Side-chain changes in a minibinder against ribosomal protein L7AE

The target is the LSU ribosomal protein L7AE from Eubacteriales.

Target sequence: MSGSVFHLLGLSQRAGKTVSGDFAVRENIIKGKVKLLIIAADTSERIKQEYIRIGQSKKVTTKIAFTKHELGSALGKSPRAAVAIMDPNFARGIESLLEGGEA

Starting minibinder sequence: MMTKEEELEEILKELAKLSKKYPKELEKFWKELGFDKKKAIDTLNYLLNLADDKDDDKAIKIFRKAIRILYNQ

Folding the sequences together gives this model.
């Protein structure tokens, strides 16, 4: 059950619908392209608050979940402090699983 | 009045100053920079996470600036 969110994250990445990396995430939030922002729970409070603030400025749904290592692994990349979901369908599916617990 | 080339040269000098502190990851960065900018940026994002874990504010600033400069190349 915990693997279903990671599976959707991986599918979103392979579909070209995720962005990760500090500048890329910030840039796409500012441009209004981000549908869901996931911030790793083990990101420092300073960096978490910066992402939360930017997401709030554009009313982006924001969740704190997983570790940096888990987010990176789901995308086939090195550890990531944040991941942005660019597609509303993937974002809805991932958000639903996060809020309802892992189904 | 800095050109994009001058801005890049400046940030690469700043990154080189961090080589003793982040030797493995910066060695990987230098190799990747020569053939795959996207991989080089990926390595800088990992370095940013390492610097954040260490509370290394100067390195955080340098890595963030480097990511921005390379992303916009």
């Amino acid at each position: 059950m915990s693997g279903s969110v990671f599976h959707l994250l991986g599918l979103s990445q392979r579909a070209g619908k995720t962005v990760s990396g500090d500048f890329a995430v910030r840039e796409n939030i500012i441009k209004g392209k981000v549908k869901l922002l996931i911030i790793a729970a083990d990101t420092s409070e300073r960096i978490k608050q910066e992402y939360i603030r930017i997401g709030q400025s554009k009313k982006v749904t924001t969740k704190i979940a997983f570790t940096k290592h888990e987010l990176g692994s789901a995308l086939g990349k090195s550890p990531r402090a944040a991941v942005a979901i660019m597609d509303p369908n993937f974002a809805r599916g991932i958000e639903s699983l996060l809020e309802g617990g892992e189904a | 009045m800095m050109t994009k080339e001058e801005e890049l040269e400046e940030i690469l000098k700043e990154l080189a100053k961090l080589s003793k502190k982040y030797p493995k990851e910066l060695e990987k960065f230098w190799k990747e920079l020569g053939f795959d900018k996207k991989k080089a940026i990926d390595t800088l994002n990992y370095l940013l996470n390492l610097a954040d874990d260490k509370d290394d504010d100067k390195a955080i600033k340098i890595f963030r600036k480097a990511i921005r400069i390379l992303y916009n190349q």

All structures and effects on binding described here are inferred by computation, and none has been measured.

The first mutant carries R64L, in helix 4 of the binder. The original arginine lies against target D22 and forms salt bridges with D22 and E50, close to the target's like-charged R26. The mutant ranks lower than the starting design, which remains the baseline. Its placement on the target is uncertain, but a neutral leucine cannot pair with either acid, which probably accounts for the loss.

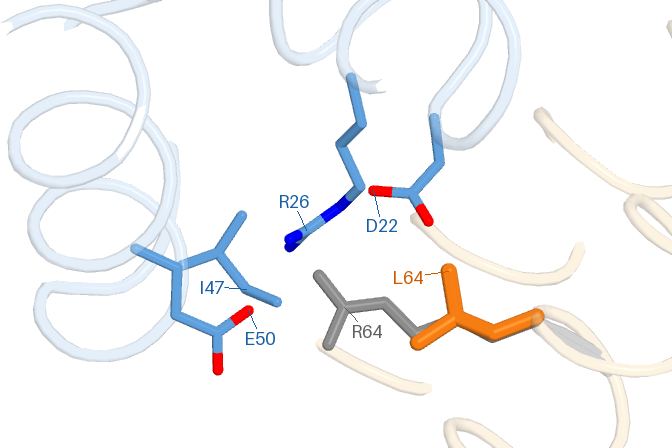
R64L is laid onto the earlier design's pose, with the old side chain in gray, the new one in orange, and target D22, R26, I47 and E50 in blue. Only one of the repeated predictions is pictured each time, with dashes for its possible hydrogen bonds; the text counts only contacts that most of the models share.

N72Q lengthens a helix 4 amide that rests on target F23. The ranking is essentially unchanged, and the baseline keeps asparagine. Glutamine meets the same ring, so the extra methylene appears to add nothing useful.

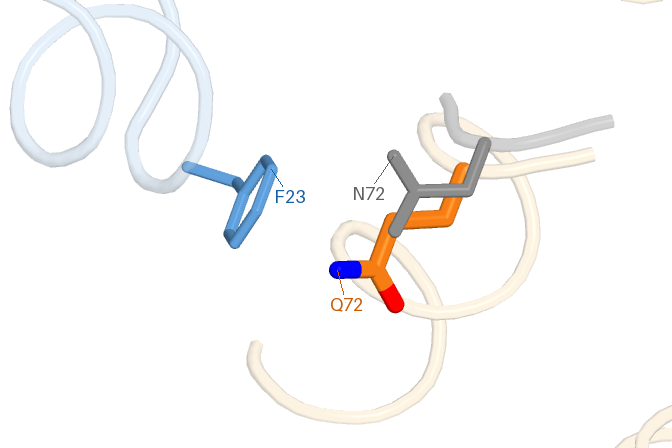
N72Q is shown beside target F23.

R64D puts a short acid in place of the binder arginine that bridges to target D22 and E50. The modelled interaction gets weaker. No reliable pose emerges, although repulsion is a plausible cause, since the swap brings a negative charge to an acidic patch.

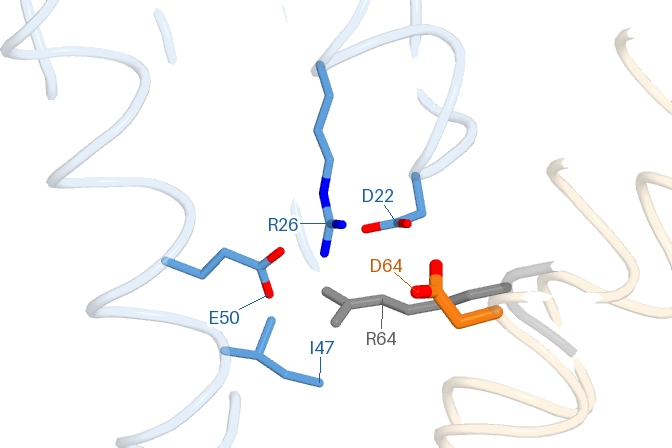
R64D is shown with target D22, R26, I47 and E50.

In helix 3, N49E replaces an asparagine that touches target K68 and hydrogen-bonds to the backbone of target P79. This mutant is predicted to bind far more tightly and becomes the baseline. The glutamate gives up the hydrogen bond but stays against K68, forms a salt bridge with it and reaches target A81. The charge pair and longer reach together seem to outweigh the lost bond.

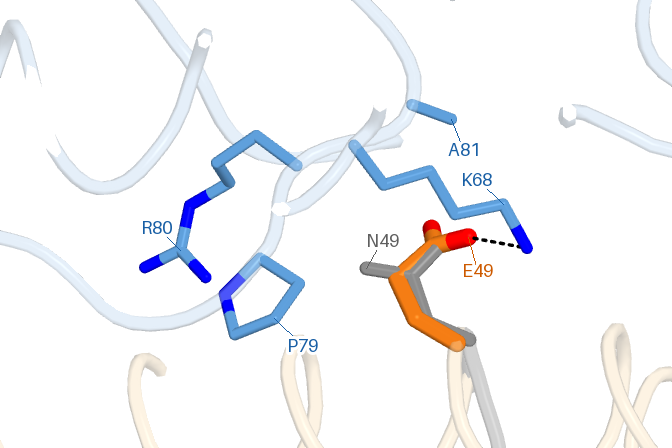
N49E is shown with target K68, P79, R80 and A81.

One helical turn along, D53W exchanges another of the binder's salt-bridge partners for target K68 for a large aromatic residue. The result is inferior by the score and is set aside. Tryptophan only grazes K68, and a salt bridge that the baseline makes between binder D42 and target K77 also disappears. The ring apparently finds too little surface to repay the missing charge pairs.

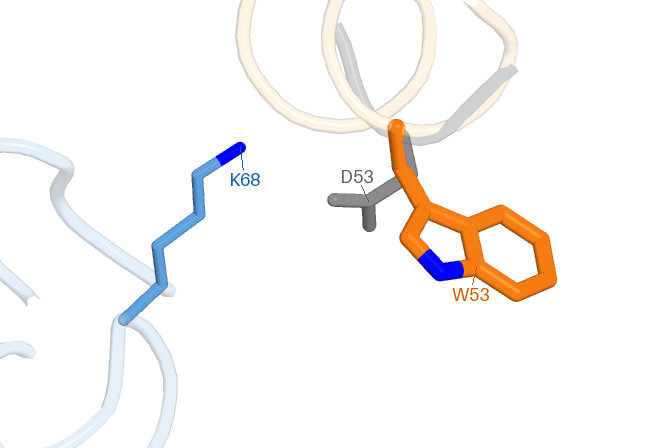
D53W is shown next to target K68.

Y46H changes the helix 3 tyrosine that lies on target loop residues S78 and P79. Mutant and baseline rank about level, and tyrosine stays. Histidine covers the same residues, which suggests that a smaller ring can serve and that the tyrosine hydroxyl contributes little.

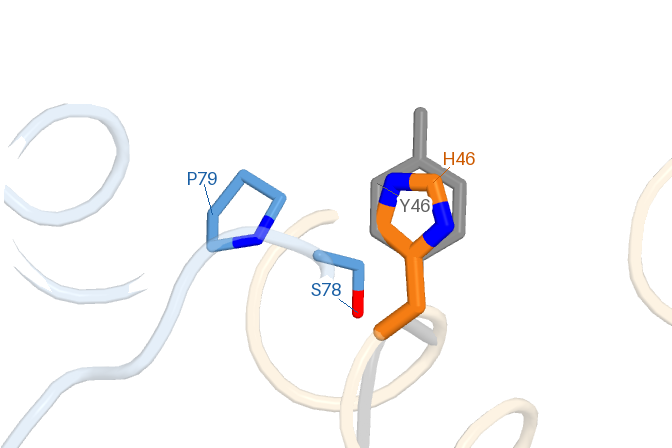
Y46H is shown against target S78 and P79.

Binder N45, also in helix 3, sits against target G21 and hydrogen-bonds to the backbone of target D22. With N45R, the design ranks far lower, and the swap is dropped. The complex cannot be modelled with confidence, so any explanation is tentative. Arginine may be too bulky for this close approach to the backbone, and its charge may be repelled by the nearby target R80.

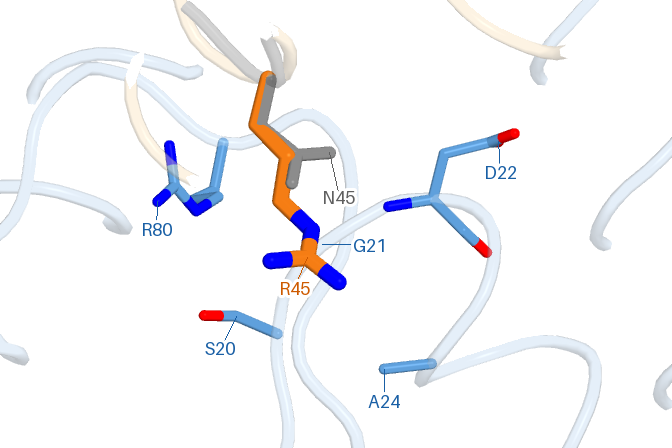
N45R is laid onto the earlier design's pose, among target S20, G21, D22, A24 and R80.

R68W introduces tryptophan where a helix 4 arginine leans on target F23. The mutant is predicted to bind more weakly, so arginine is retained. Tryptophan still lies against F23, and the contacts do not explain the decline. Offering an aromatic partner to a target ring evidently does not guarantee a gain.

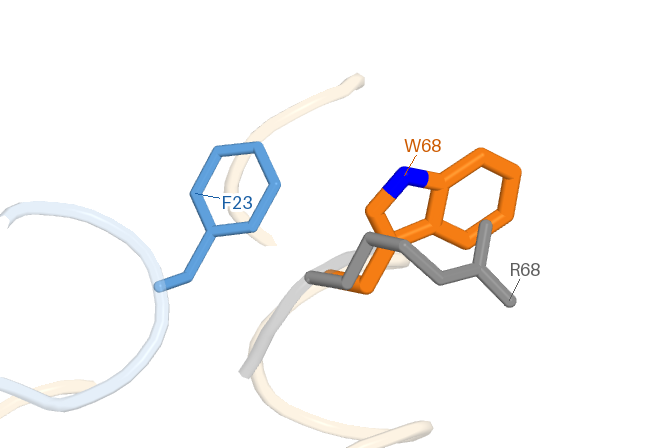
R68W is shown beside target F23.

R64E returns to the binder arginine that pairs with target D22 and E50, this time with the longer acid. By the score it is far inferior to the baseline, and it yields no dependable pose. Like aspartate, glutamate would face negative charges. Since neutral leucine also loses ground, the simplest reading is that this position needs its positive charge, despite the proximity of target R26.

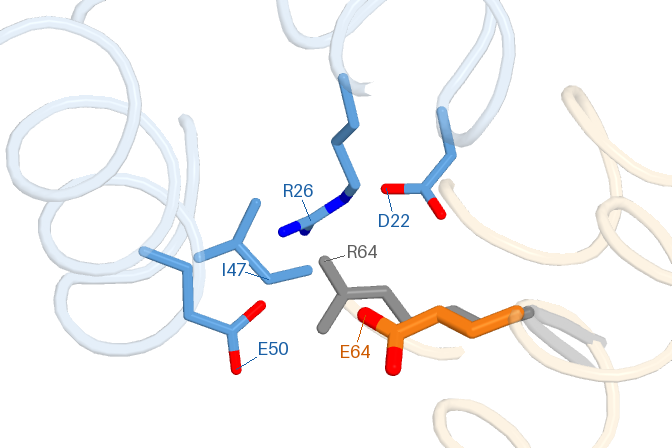
R64E is shown with target D22, R26, I47 and E50.

E49D shortens the binder glutamate that bridges to target K68 and touches target A81, while preserving its charge. The modelled interaction becomes much weaker, and glutamate stays. Aspartate maintains both the contact and the salt bridge with K68 but no longer reaches A81, while binder D52 gains a contact with target I47. Charge alone therefore seems insufficient at position 49, where length probably matters as well.

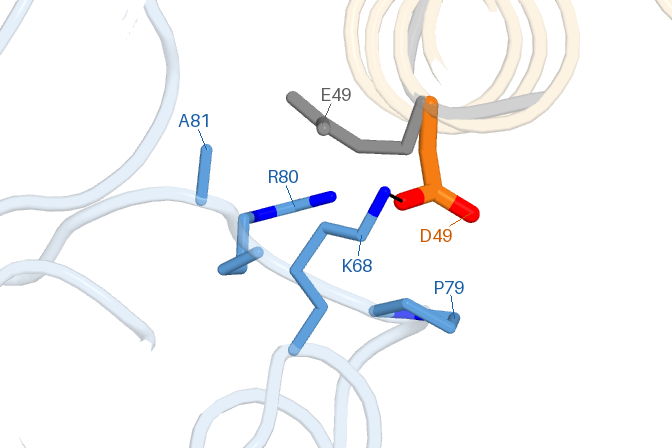
E49D is shown with target K68, P79, R80 and A81.

Near the end of helix 4, Y71K replaces a tyrosine that covers target F23 and A24. This mutant ranks far below the baseline. Its bound arrangement is unresolved, but a flexible, charged lysine is presumably a poor substitute for a broad ring on this nonpolar patch.

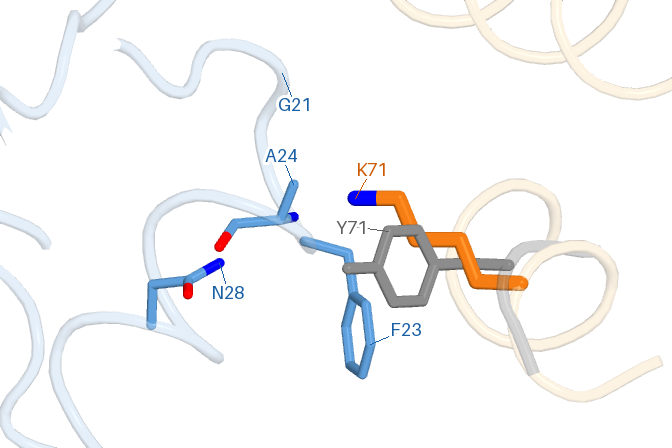
Y71K is laid onto the earlier design's pose, near target G21, F23, A24 and N28.

D52Q alters a helix 3 aspartate that, in the baseline, nestles against target S44, hydrogen-bonds to its side chain and backbone, and forms a salt bridge with target K68. Predicted binding is much weaker, and the swap is discarded. There is no trustworthy pose from which to read new contacts. Glutamine lacks the charge for K68 and may be too long to preserve the bonds to S44, but this mutant cannot separate the two effects.

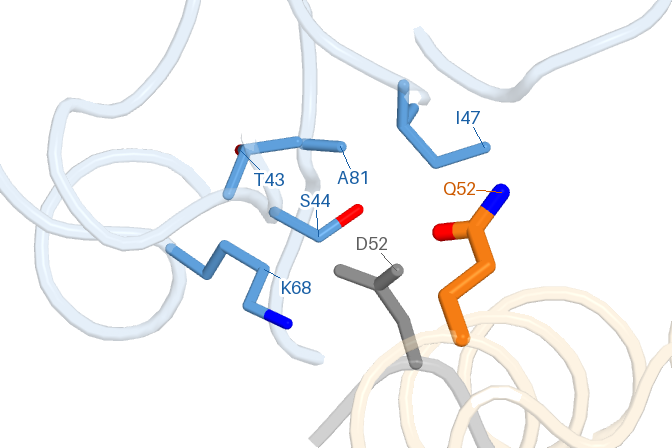
D52Q is shown with target T43, S44, I47, K68 and A81.

I67F enlarges a helix 4 isoleucine that only brushes target F23. The design proves far inferior by the score, leaving the baseline unchanged. How it would sit on the target is unclear. One possibility is that isoleucine occupies a confined space, where a rigid ring would disturb either the binder's own packing or its approach to the target.

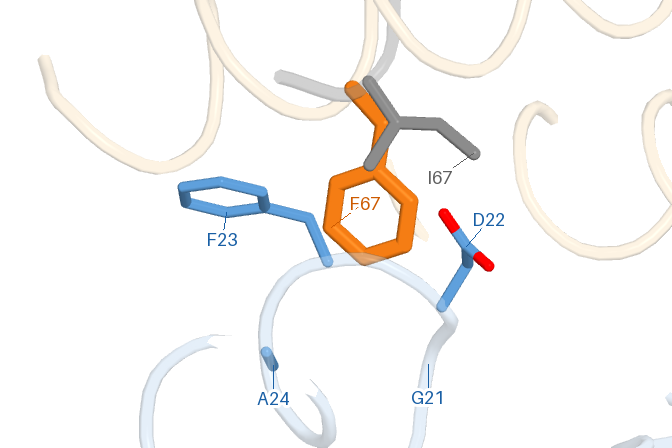
I67F is shown with target G21, D22, F23 and A24.

N45E places an acid at the binder position where asparagine touches target G21 and bonds to the backbone of target D22. The modelled interaction gets stronger, and the swap joins N49E in the baseline. Glutamate preserves both contacts and also lies against target R80. Binder D42 meanwhile trades its salt bridge with target K77 for hydrogen bonds to target S78. E45 makes no salt bridge with R80, but general charge complementarity there would fit both this gain and the loss with arginine.

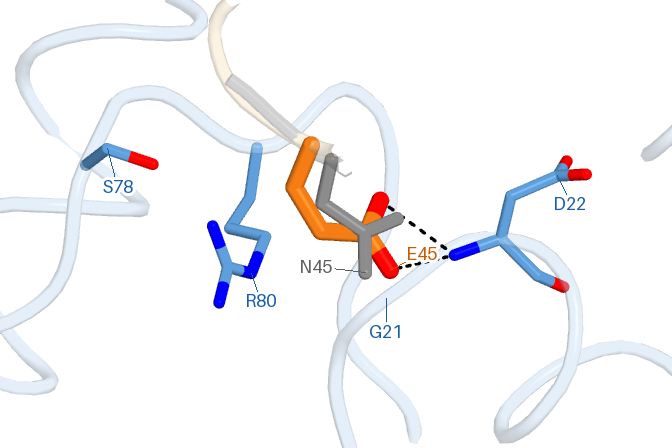
N45E is shown with target G21, D22, S78 and R80.

E49M substitutes an uncharged side chain of similar reach for the binder glutamate that contacts target A81 and pairs with target K68. It ranks lower and is not carried forward. Methionine touches target K68, P79 and A81, and binder D52 picks up target I47, but the salt bridge from position 49 is gone. The added nonpolar contact apparently cannot replace the charge pair.

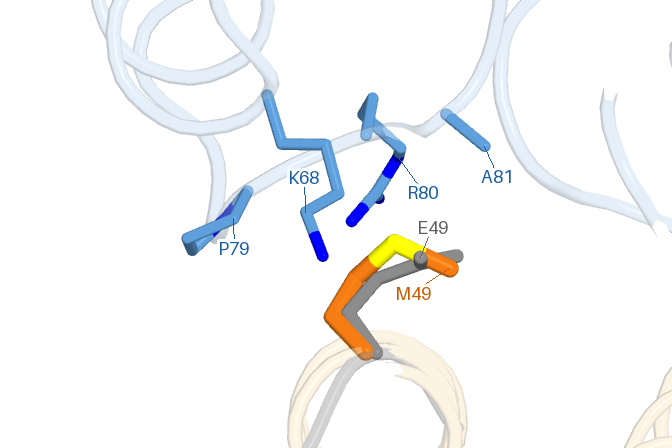
E49M is shown with target K68, P79, R80 and A81.

L8F lies in helix 1 of the binder, where the leucine has no persistent contact with the target. The mutant is superior by the score and becomes the baseline, retaining N45E and N49E. Phenylalanine makes no lasting target contact either, so the interface contacts offer no explanation. The larger residue might improve packing among the binder's helices, although that is conjecture.

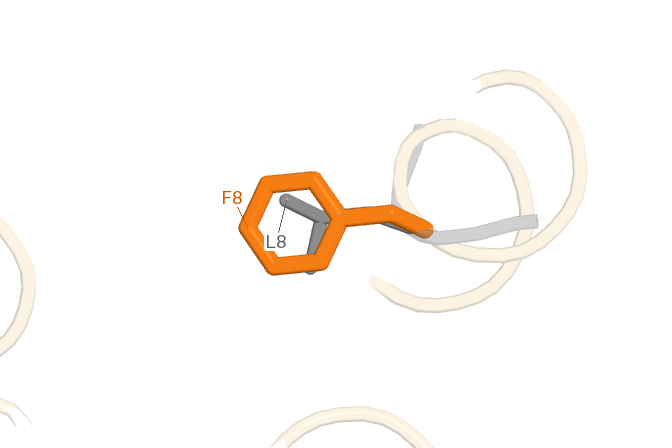
L8F is shown with no target residue close enough to be drawn.

E49N restores the binder's original asparagine in place of the glutamate that engages target K68 and A81. The mutant is predicted to bind far more weakly, and glutamate is kept. Asparagine touches target K68 and P79 and recovers the hydrogen bond to the P79 backbone, but loses A81 and the salt bridge. Elsewhere, binder D42 exchanges a backbone hydrogen bond to target S78 for a packing contact, binder Y46 loses target P79, and binder D52 gains target I47. The reversal suggests that E49 remains important even with N45E and L8F present.

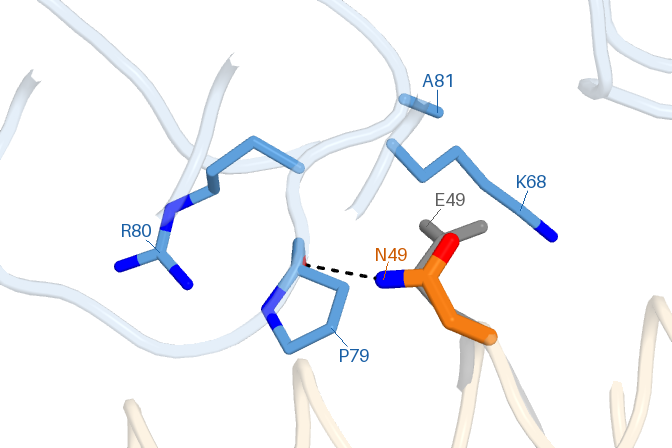
E49N is shown with target K68, P79, R80 and A81.

I67Y puts tyrosine in place of the binder isoleucine that skims target F23. It ranks much lower than the baseline and is rejected. The tyrosine presses against target G21, D22 and F23, so broader contact here brings no predicted benefit. Taken with I67F, the result suggests that an aromatic ring is too large for the site, perhaps crowding the stretch of target that binder E45 and R64 engage.

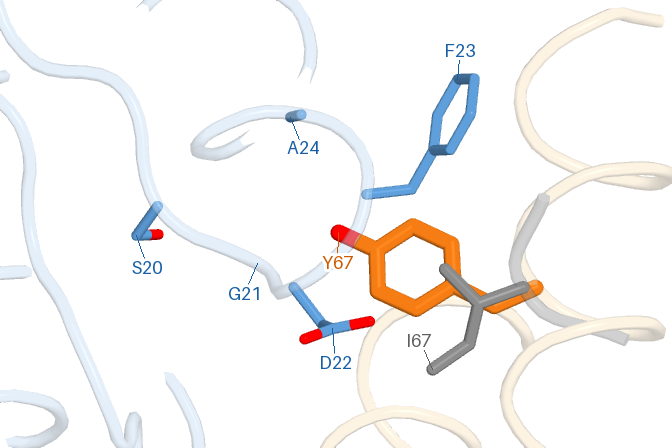
I67Y is shown with target S20, G21, D22, F23 and A24.

The best design overall is L8F/N45E/N49E, which ranks far higher than the starting design and has a confidently predicted interface.

Final sequence: MMTKEEEFEEILKELAKLSKKYPKELEKFWKELGFDKKKAIDTLEYLLELADDKDDDKAIKIFRKAIRILYNQ

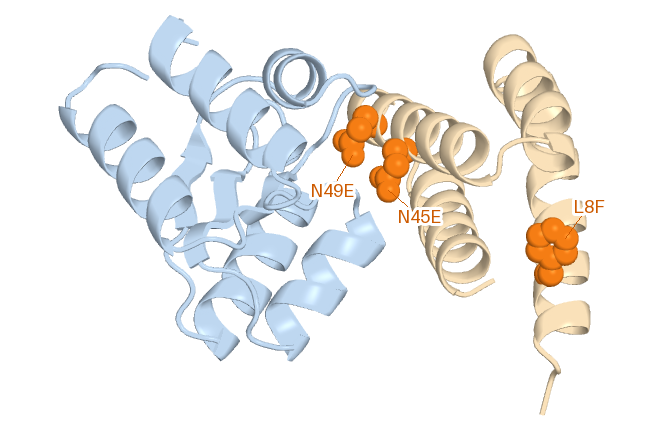
The whole final complex is shown with the target in pale blue, the binder in pale orange, and the side chains of L8F/N45E/N49E as orange spheres.

Against this target, the predictions favor a binder with an acidic face on helix 3. Position 49 does best with glutamate, which combines a charge for target K68 with the length to reach A81; aspartate, asparagine and methionine each lack at least one of these properties. Aspartates at binder positions 52 and 53 also pair with K68, and the former hydrogen-bonds to target S44. Glutamate is preferred at position 45, near target R80 and the D22 backbone, while either tyrosine or histidine suits position 46. Binder D42, L48 and D57 add contacts whose importance is untested.

On helix 4, the predictions favor arginine at position 64 for target D22 and E50, and tyrosine at 71 for target F23 and A24. Around F23, they also favor keeping the compact isoleucine at binder position 67 and arginine at 68, and they accept either amide at 72. Away from the interface, phenylalanine at position 8 helps for reasons that remain unclear. The swaps to avoid, by these predictions, are those that remove or reverse the paired charges, shorten the side chain at 49, put a positive residue at 45 or 71, or introduce a bulky ring at 53, 67 or 68.